# Tuning a nanobody against a Deinococcus alkaline shock protein-related protein

The target was an alkaline shock protein-related protein from Deinococcus.

Target sequence: MATPEVDISKSVLLDIAATTLEGIEGTEIAAAPLKMGEVIRNQPGSRRPRALRVTREGQDVTVDLGLNVDYGRNLLAVSQQAQRAVRENIELMTGLKVRAVNVAVQGVCLPRGQAS

Starting nanobody, numbered sequentially along the chain: QVQLVESGGGVVQPGRSLRLSCAASGFTSDILAVGWYRQAPGKQRELVARISRPYGIINYADSVKGRFTISRDNSKNTMYLQMNSLKPEDTAVYYCAAVEWRGGGGPYYHWGQGTQVTVSS

Here is the predicted structure of the unmutated complex.
Amino acid sequence: MATPEVDISKSVLLDIAATTLEGIEGTEIAAAPLKMGEVIRNQPGSRRPRALRVTREGQDVTVDLGLNVDYGRNLLAVSQQAQRAVRENIELMTGLKVRAVNVAVQGVCLPRGQAS
Amino acid sequence: QVQLVESGGGVVQPGRSLRLSCAASGFTSDILAVGWYRQAPGKQRELVARISRPYGIINYADSVKGRFTISRDNSKNTMYLQMNSLKPEDTAVYYCAAVEWRGGGGPYYHWGQGTQVTVSS
């Protein structure tokens, strides 16, 4: 059995996931949620990290992501699309095994009426 | 246009071997994986073996590890599945697949027509 000799970094995995999610209409990656007792640094010009995290255990990958979804979208269907697309695109590009893509819908937004 | 043609299926007794072939043409740079999937009656199509082309990593379904081997002959644009120690539960239609990057919609699968493998005593 061949062991991969290419070291695939977390930043590559994050880029694949983010690019995939940017291609899903009616969604956006949410800001990371505040945890109980956690204080976000109050710095001018800073922004909250995205609710997108990749964890590796050997050759296995887990993705945790939060989405904001446009009003009127089927939340289950959109979440399942994100799960499938992120898993399959990571596996397609890298060949690593994705154990889970955990999706939390963190918000529902009014649609902006944007076309194109 | 992506074209995939399988051959090599048949009826064999348990414990025997078969080698499937897939002749491929029309690949673009967005075809990032090639492999074999199978579908038994009344079941969903499942992965058997797949090669991710950017890194050359091969994945097998747990049920076939150690028994099946996927390989390629790039000079002939042909992919193979060597199936050893066949079992009745390997009975299925086997499909060659080419998997295309499509971004947010997830991968698009180009399928061949399928070749029947039947393992029966």

All structures and binding outcomes here were predicted by computer, not measured.

## 1. A33I/E100N

I'd call A33I/E100N a predicted loser for binding. The binder's A33 in CDR1 and E100 in CDR3 had only grazed target L92. With the first enlarged and the second stripped of its charge, the binder could not be placed reliably, leaving the cause unclear. The starting design remained the incumbent.

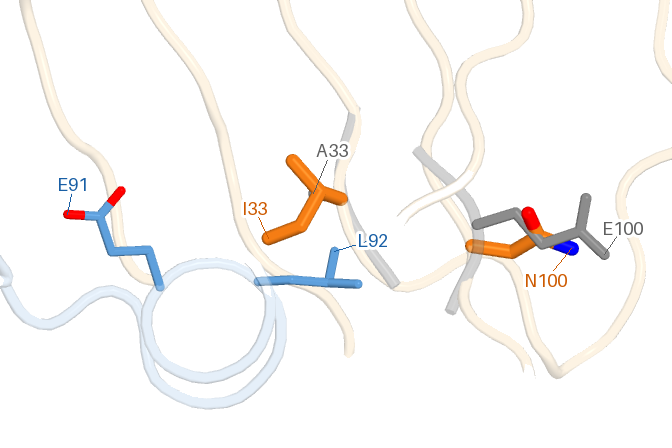
A33I/E100N laid onto the earlier pose near target E91 and L92, with old side chains gray, new ones orange and target residues blue. Only one of the repeated predictions is pictured each time, with dashes for its possible hydrogen bonds; a bond that most other predictions lack is treated as absent in the text.

## 2. S52T/W101L

With S52T/W101L made, the binder was expected to grip more loosely than the incumbent. Its S52 in CDR2 had brushed target L92, T94 and G95, while W101 in CDR3 had rested against I16, N89, L92 and M93. No dependable pose emerged, but leucine may have been too small to replace the broad tryptophan ring.

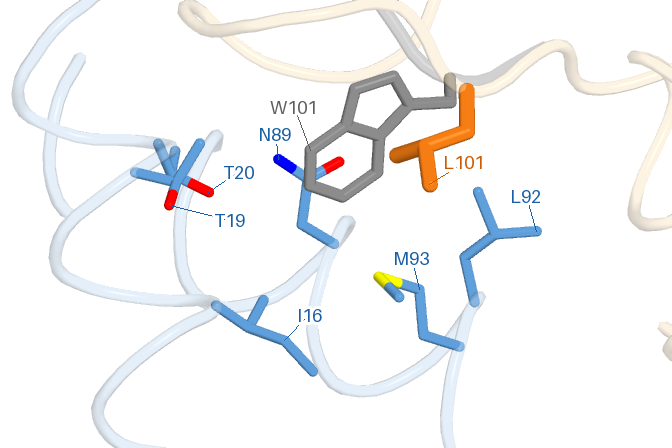
W101L with target I16, N89, L92 and M93.

## 3. L32F/Y109R

The modelled interaction of L32F/Y109R lost strength against the incumbent. Binder L32 in CDR1 had met the hydrophobic target pair L92 and M93, whereas Y109 in CDR3 had no lasting contact. The variant's placement was uncertain, and the effects of the new ring and new charge could not be separated.

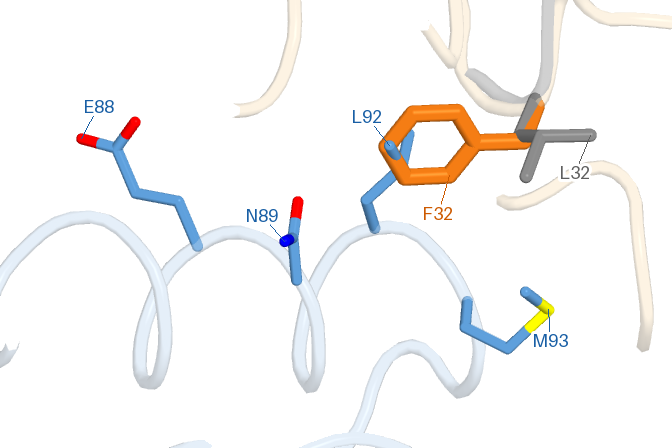
L32F laid onto the earlier pose beside target E88, N89, L92 and M93.

## 4. D30S/A33V/Y108D

With D30S/A33V/Y108D present, the binder's predicted hold tightened, and this design became the incumbent. Its V33 packed against target L92, which alanine had scarcely reached, suggesting a better hydrophobic fit. Binder positions 30 in CDR1 and 108 in CDR3 made no steady contact before or after, though they may have acted indirectly.

The pose also shifted. Binder R50 gained a hydrogen bond to the target's L92 backbone, and Y55 gained one to D15 along with packing against I16. In exchange, binder W101 left target I16 and M93, and G103 lost its backbone bond to N89.

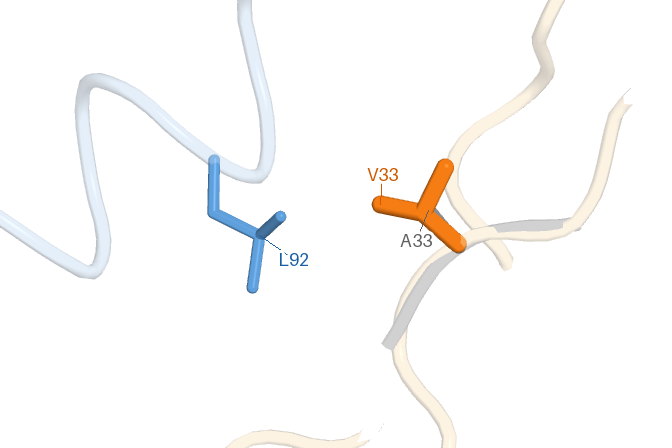
A33V beside target L92, with the old binder laid onto the new pose.

## 5. L32Y/N59T/G106L

Relative to the incumbent, L32Y/N59T/G106L greatly weakened the predicted association. Binder L32 had lain against target L92 and M93, N59 in CDR2 had hydrogen-bonded to the T94 backbone, and the backbone of G106 in CDR3 had bonded to E88. The shorter threonine may have fallen short of T94, but no reliable pose was available to show this.

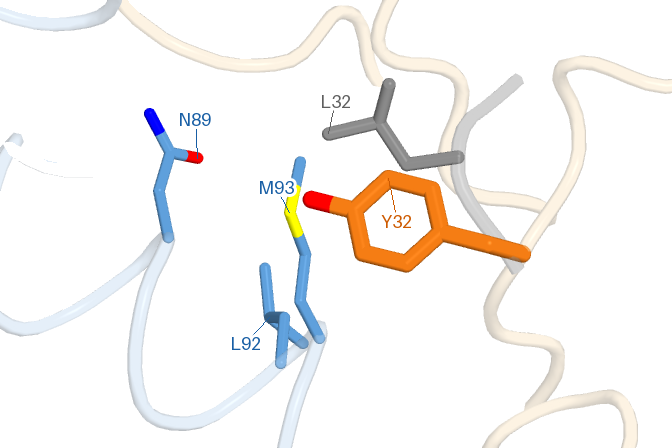
L32Y with target N89, L92 and M93.

## 6. W101V/G105V

As I read the prediction, W101V/G105V was a loss for binding. Binder W101 had covered target A85, E88, N89 and L92 and hydrogen-bonded to E88, but the small valine kept only N89. Binder positions 105 and 106 both lost their backbone bonds to E88, and L32 came away from target L92. New packing between binder V33 and target M93 apparently did not compensate.

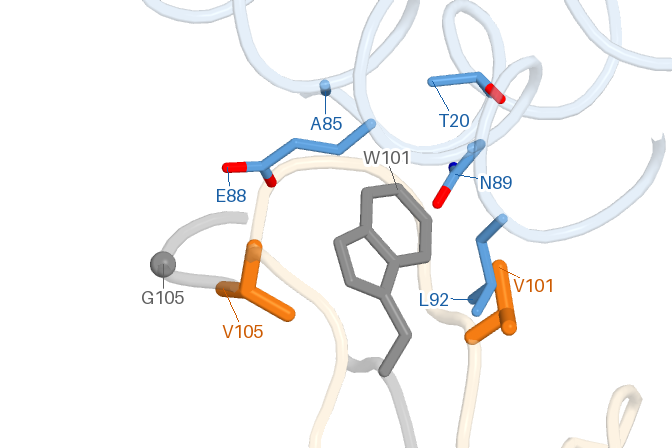
W101V/G105V with target A85, E88, N89 and L92.

## 7. R50L/Y55H/V99F

I'd call R50L/Y55H/V99F a heavy loser in predicted binding. In CDR2, R50 had bonded to the target's L92 backbone, and Y55 had nestled against V12, D15, I16 and M93 while bonding to D15. V99 in CDR3 had packed against target L92. No convincing pose resulted, so lost polar bonds and crowding by phenylalanine were only possibilities.

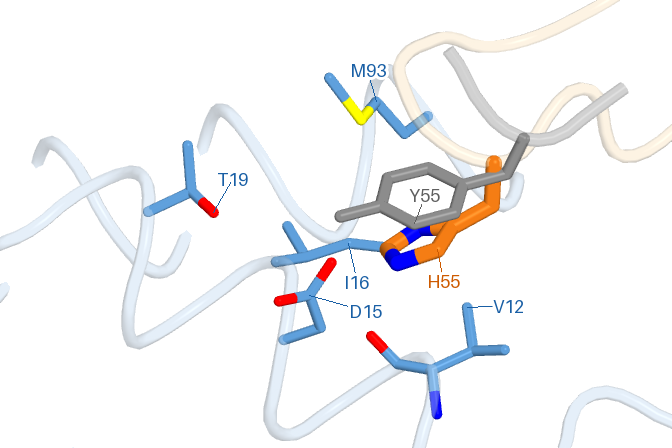
Y55H laid onto the earlier pose near target V12, D15, I16 and M93.

## 8. Y55L/V99K

Once Y55L/V99K was made, the computed grip was far looser than the incumbent's. Leucine lacked the ring and hydroxyl that had engaged target D15 and its neighbors, while lysine put a charge where valine had met target L92. Either could have hurt, although the binder's position was unresolved.

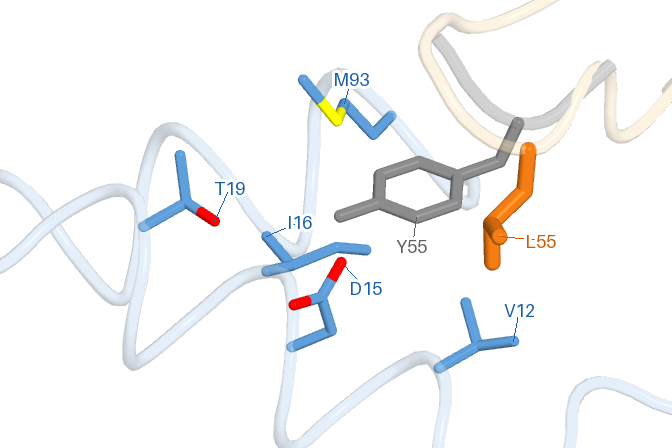
Y55L laid onto the earlier pose near target V12, D15, I16 and M93.

## 9. Y55F/W101R/G106L

The predicted interaction of Y55F/W101R/G106L lost much of the incumbent's strength. Phenylalanine kept the ring but lacked the hydroxyl for target D15, arginine replaced the tryptophan lying across target A85, E88, N89 and L92, and leucine replaced a glycine bonded to E88. Without a trustworthy pose, none could be singled out.

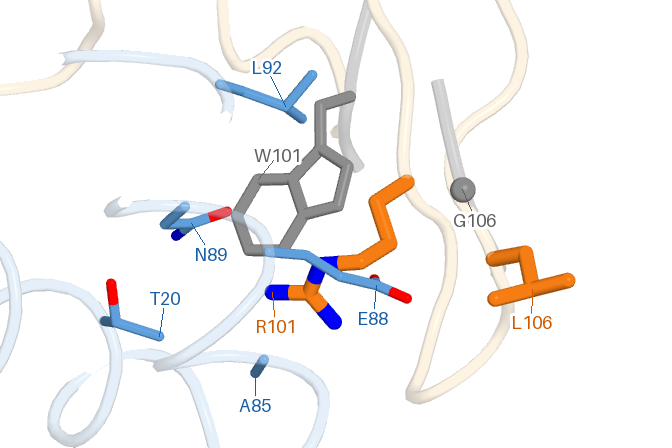
W101R/G106L with target A85, E88, N89 and L92.

## 10. L32I/Y55R/G105T

With L32I/Y55R/G105T present, the modelled hold loosened sharply, and no clear pose formed. Isoleucine reshaped the side chain that had met target L92 and M93. Arginine might have suited target D15, but probably not hydrophobic V12 and I16. Threonine may also have restricted the CDR3 backbone that had bonded to target E88.

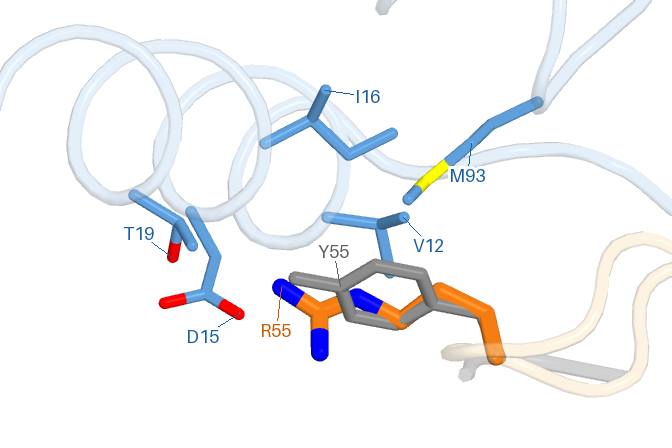
Y55R laid onto the earlier pose near target V12, D15, I16 and M93.

## 11. L32P/Y55F/N59D

Relative to the incumbent, L32P/Y55F/N59D severely weakened the computed association. The pose was uncertain, but each change carried a chemical risk. Proline could distort CDR1 beside target L92 and M93, phenylalanine could not hydrogen-bond to target D15, and aspartate lacked the amide that had bonded to the target's T94 backbone.

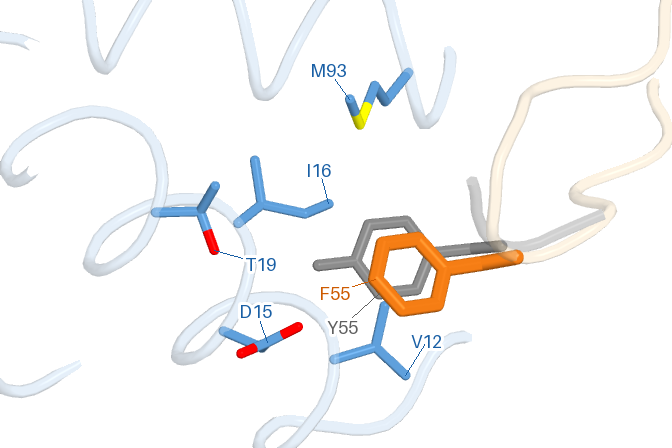
Y55F laid onto the earlier pose near target V12, D15, I16 and M93.

## 12. P54K/G106L/Y109P

The way I see it, P54K/G106L/Y109P was a predicted gain for binding, and it became the incumbent. Position 54 in CDR2 traded packing on target M93 for a salt bridge with acidic D15. Binder L106 packed against target E88 in place of glycine's backbone bond, while position 109 still had no steady contact.

In the shifted pose, binder V33 reached target M93, R50 bonded to the E91 backbone, and W101 gained G23 while leaving E88 and L92. The salt bridge plausibly helped, but no design isolated it. G106L had appeared in two losing designs, a warning against judging a substitution by its company.

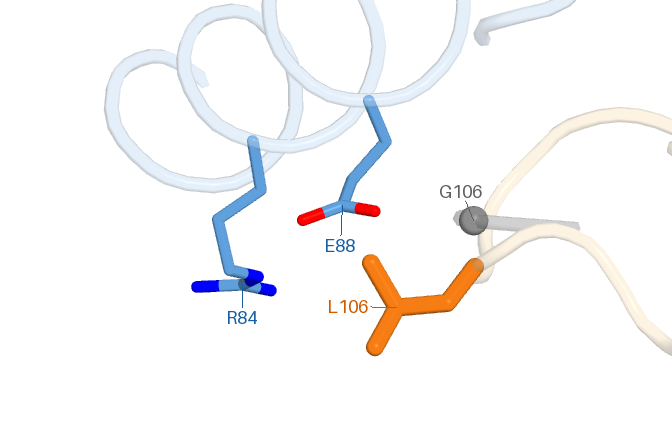
G106L beside target R84 and E88, with the old binder laid onto the new pose.

## 13. L32H/V33Y/N59Q

I'd call L32H/V33Y/N59Q a predicted loser by a wide margin. Binder L32 and V33 had both pressed against target L92 and M93, where histidine may have fitted poorly at 32 or tyrosine been too bulky at 33. Glutamine lengthened the amide side chain that had reached the target's T94 backbone. No firm pose distinguished these explanations.

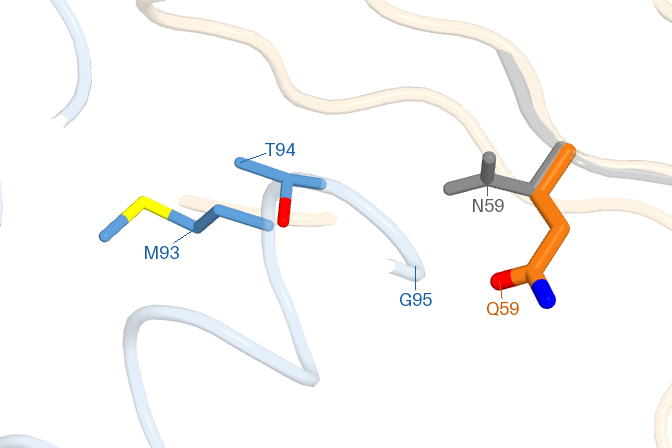
N59Q laid onto the earlier pose beside target M93, T94 and G95.

## 14. V33A/S52N/W101R

Once V33A/S52N/W101R was made, the binder was predicted to grip far more loosely than the incumbent. Its V33 had contacted target L92 and M93, S52 had met M93, and W101 had spanned T20, G23, I24, A85 and N89. Alanine and arginine probably sacrificed packing surface, though the variant could not be positioned with confidence.

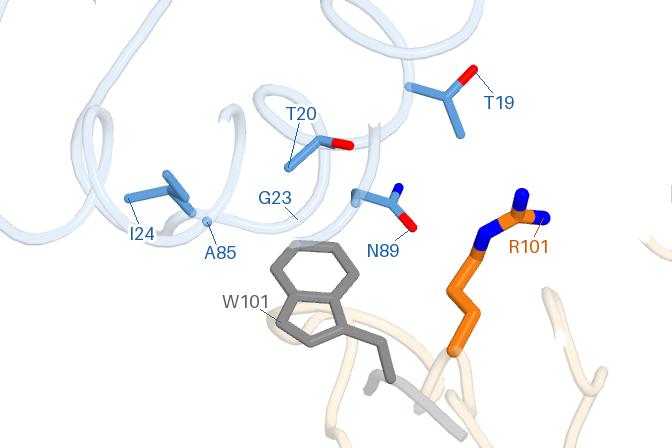
W101R with target T20, G23, I24, A85 and N89.

## 15. V99L/G105E/L106I

The computed interaction of V99L/G105E/L106I lost a great deal of strength against the incumbent. Although larger than valine, binder L99 only skimmed target L92. Position 105 went from grazing target A85 to grazing R84, and I106 kept the contact with E88. Binder L32 and P107 lost their packing on target L92 and E88, respectively, suggesting that the disturbance spread beyond the substituted sites.

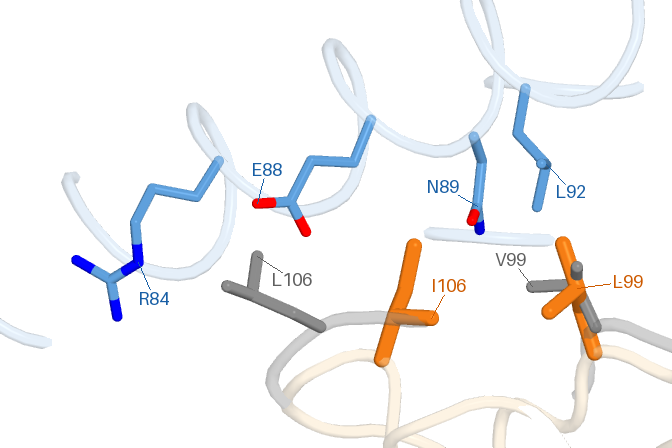
V99L/L106I with target R84, E88, N89 and L92.

## 16. L32Y/R53I

With L32Y/R53I present, the predicted hold tightened, giving a new incumbent. Binder Y32 kept the packing on target L92 and M93 and added both packing and a hydrogen bond with N89. Position 53 in CDR2 had no stable contact in either form.

Elsewhere, the binder's G105 backbone bonded to target N89, W101 exchanged G23 for T19, L106 moved from E88 to A85, and V33 lost M93. Tyrosine seemed suited to a hydrophobic patch with a polar edge, though R53I may have contributed. The loss in design 5, which also contained L32Y, probably reflected its companions or the earlier background.

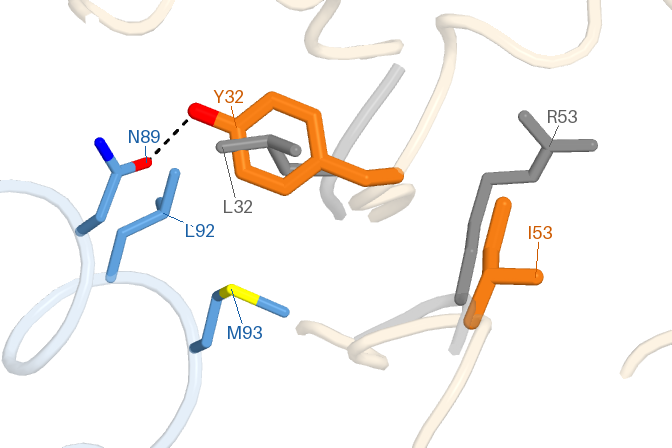
L32Y/R53I with target N89, L92 and M93.

## 17. V33K/G105L

Relative to the incumbent, V33K/G105L greatly weakened the modelled association. Lysine brought a charge to a site facing hydrophobic target L92, and leucine may have prevented the backbone shape that let G105 bond to target N89. With no dependable pose, both remained inferences.

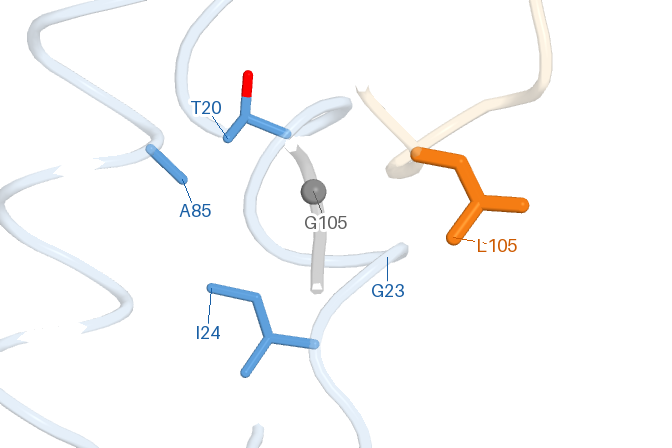
G105L laid onto the earlier pose near target T20, G23, I24 and A85.

## What the predictions favored

Design 16 was the best overall, with far better predicted binding than the start and a confidently modelled interface. It carried D30S/L32Y/A33V/R53I/P54K/G106L/Y108D/Y109P.

Final sequence: QVQLVESGGGVVQPGRSLRLSCAASGFTSSIYVVGWYRQAPGKQRELVARISIKYGIINYADSVKGRFTISRDNSKNTMYLQMNSLKPEDTAVYYCAAVEWRGGGLPDPHWGQGTQVTVSS

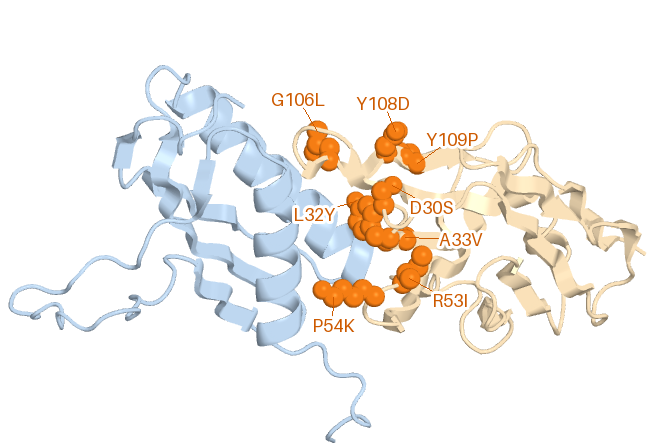
The final complex, with the target pale blue, the binder pale orange and side chains that differ from the start as orange spheres.

The predictions favored close packing around target L92 and M93. The binder supplied a tyrosine at 32 that also bonded to target N89, and compact valines at 33 and 99, supported by S52 and P107. In CDR2, the favored design met target D15 with a positive K54 and the ring and hydroxyl of Y55, while R50 and N59 bonded to the target backbone and I57 covered I8 and T94. In CDR3, it kept a broad aromatic W101 against target T19, T20 and N89, glycines at 104 and 105 for backbone bonds, and L106 against target R84 and A85.

The predictions disfavored every design that replaced binder Y55, N59, V99, W101 or G105, or put anything larger than valine at 33. Because substitutions always came in groups, these were recurring patterns rather than isolated effects.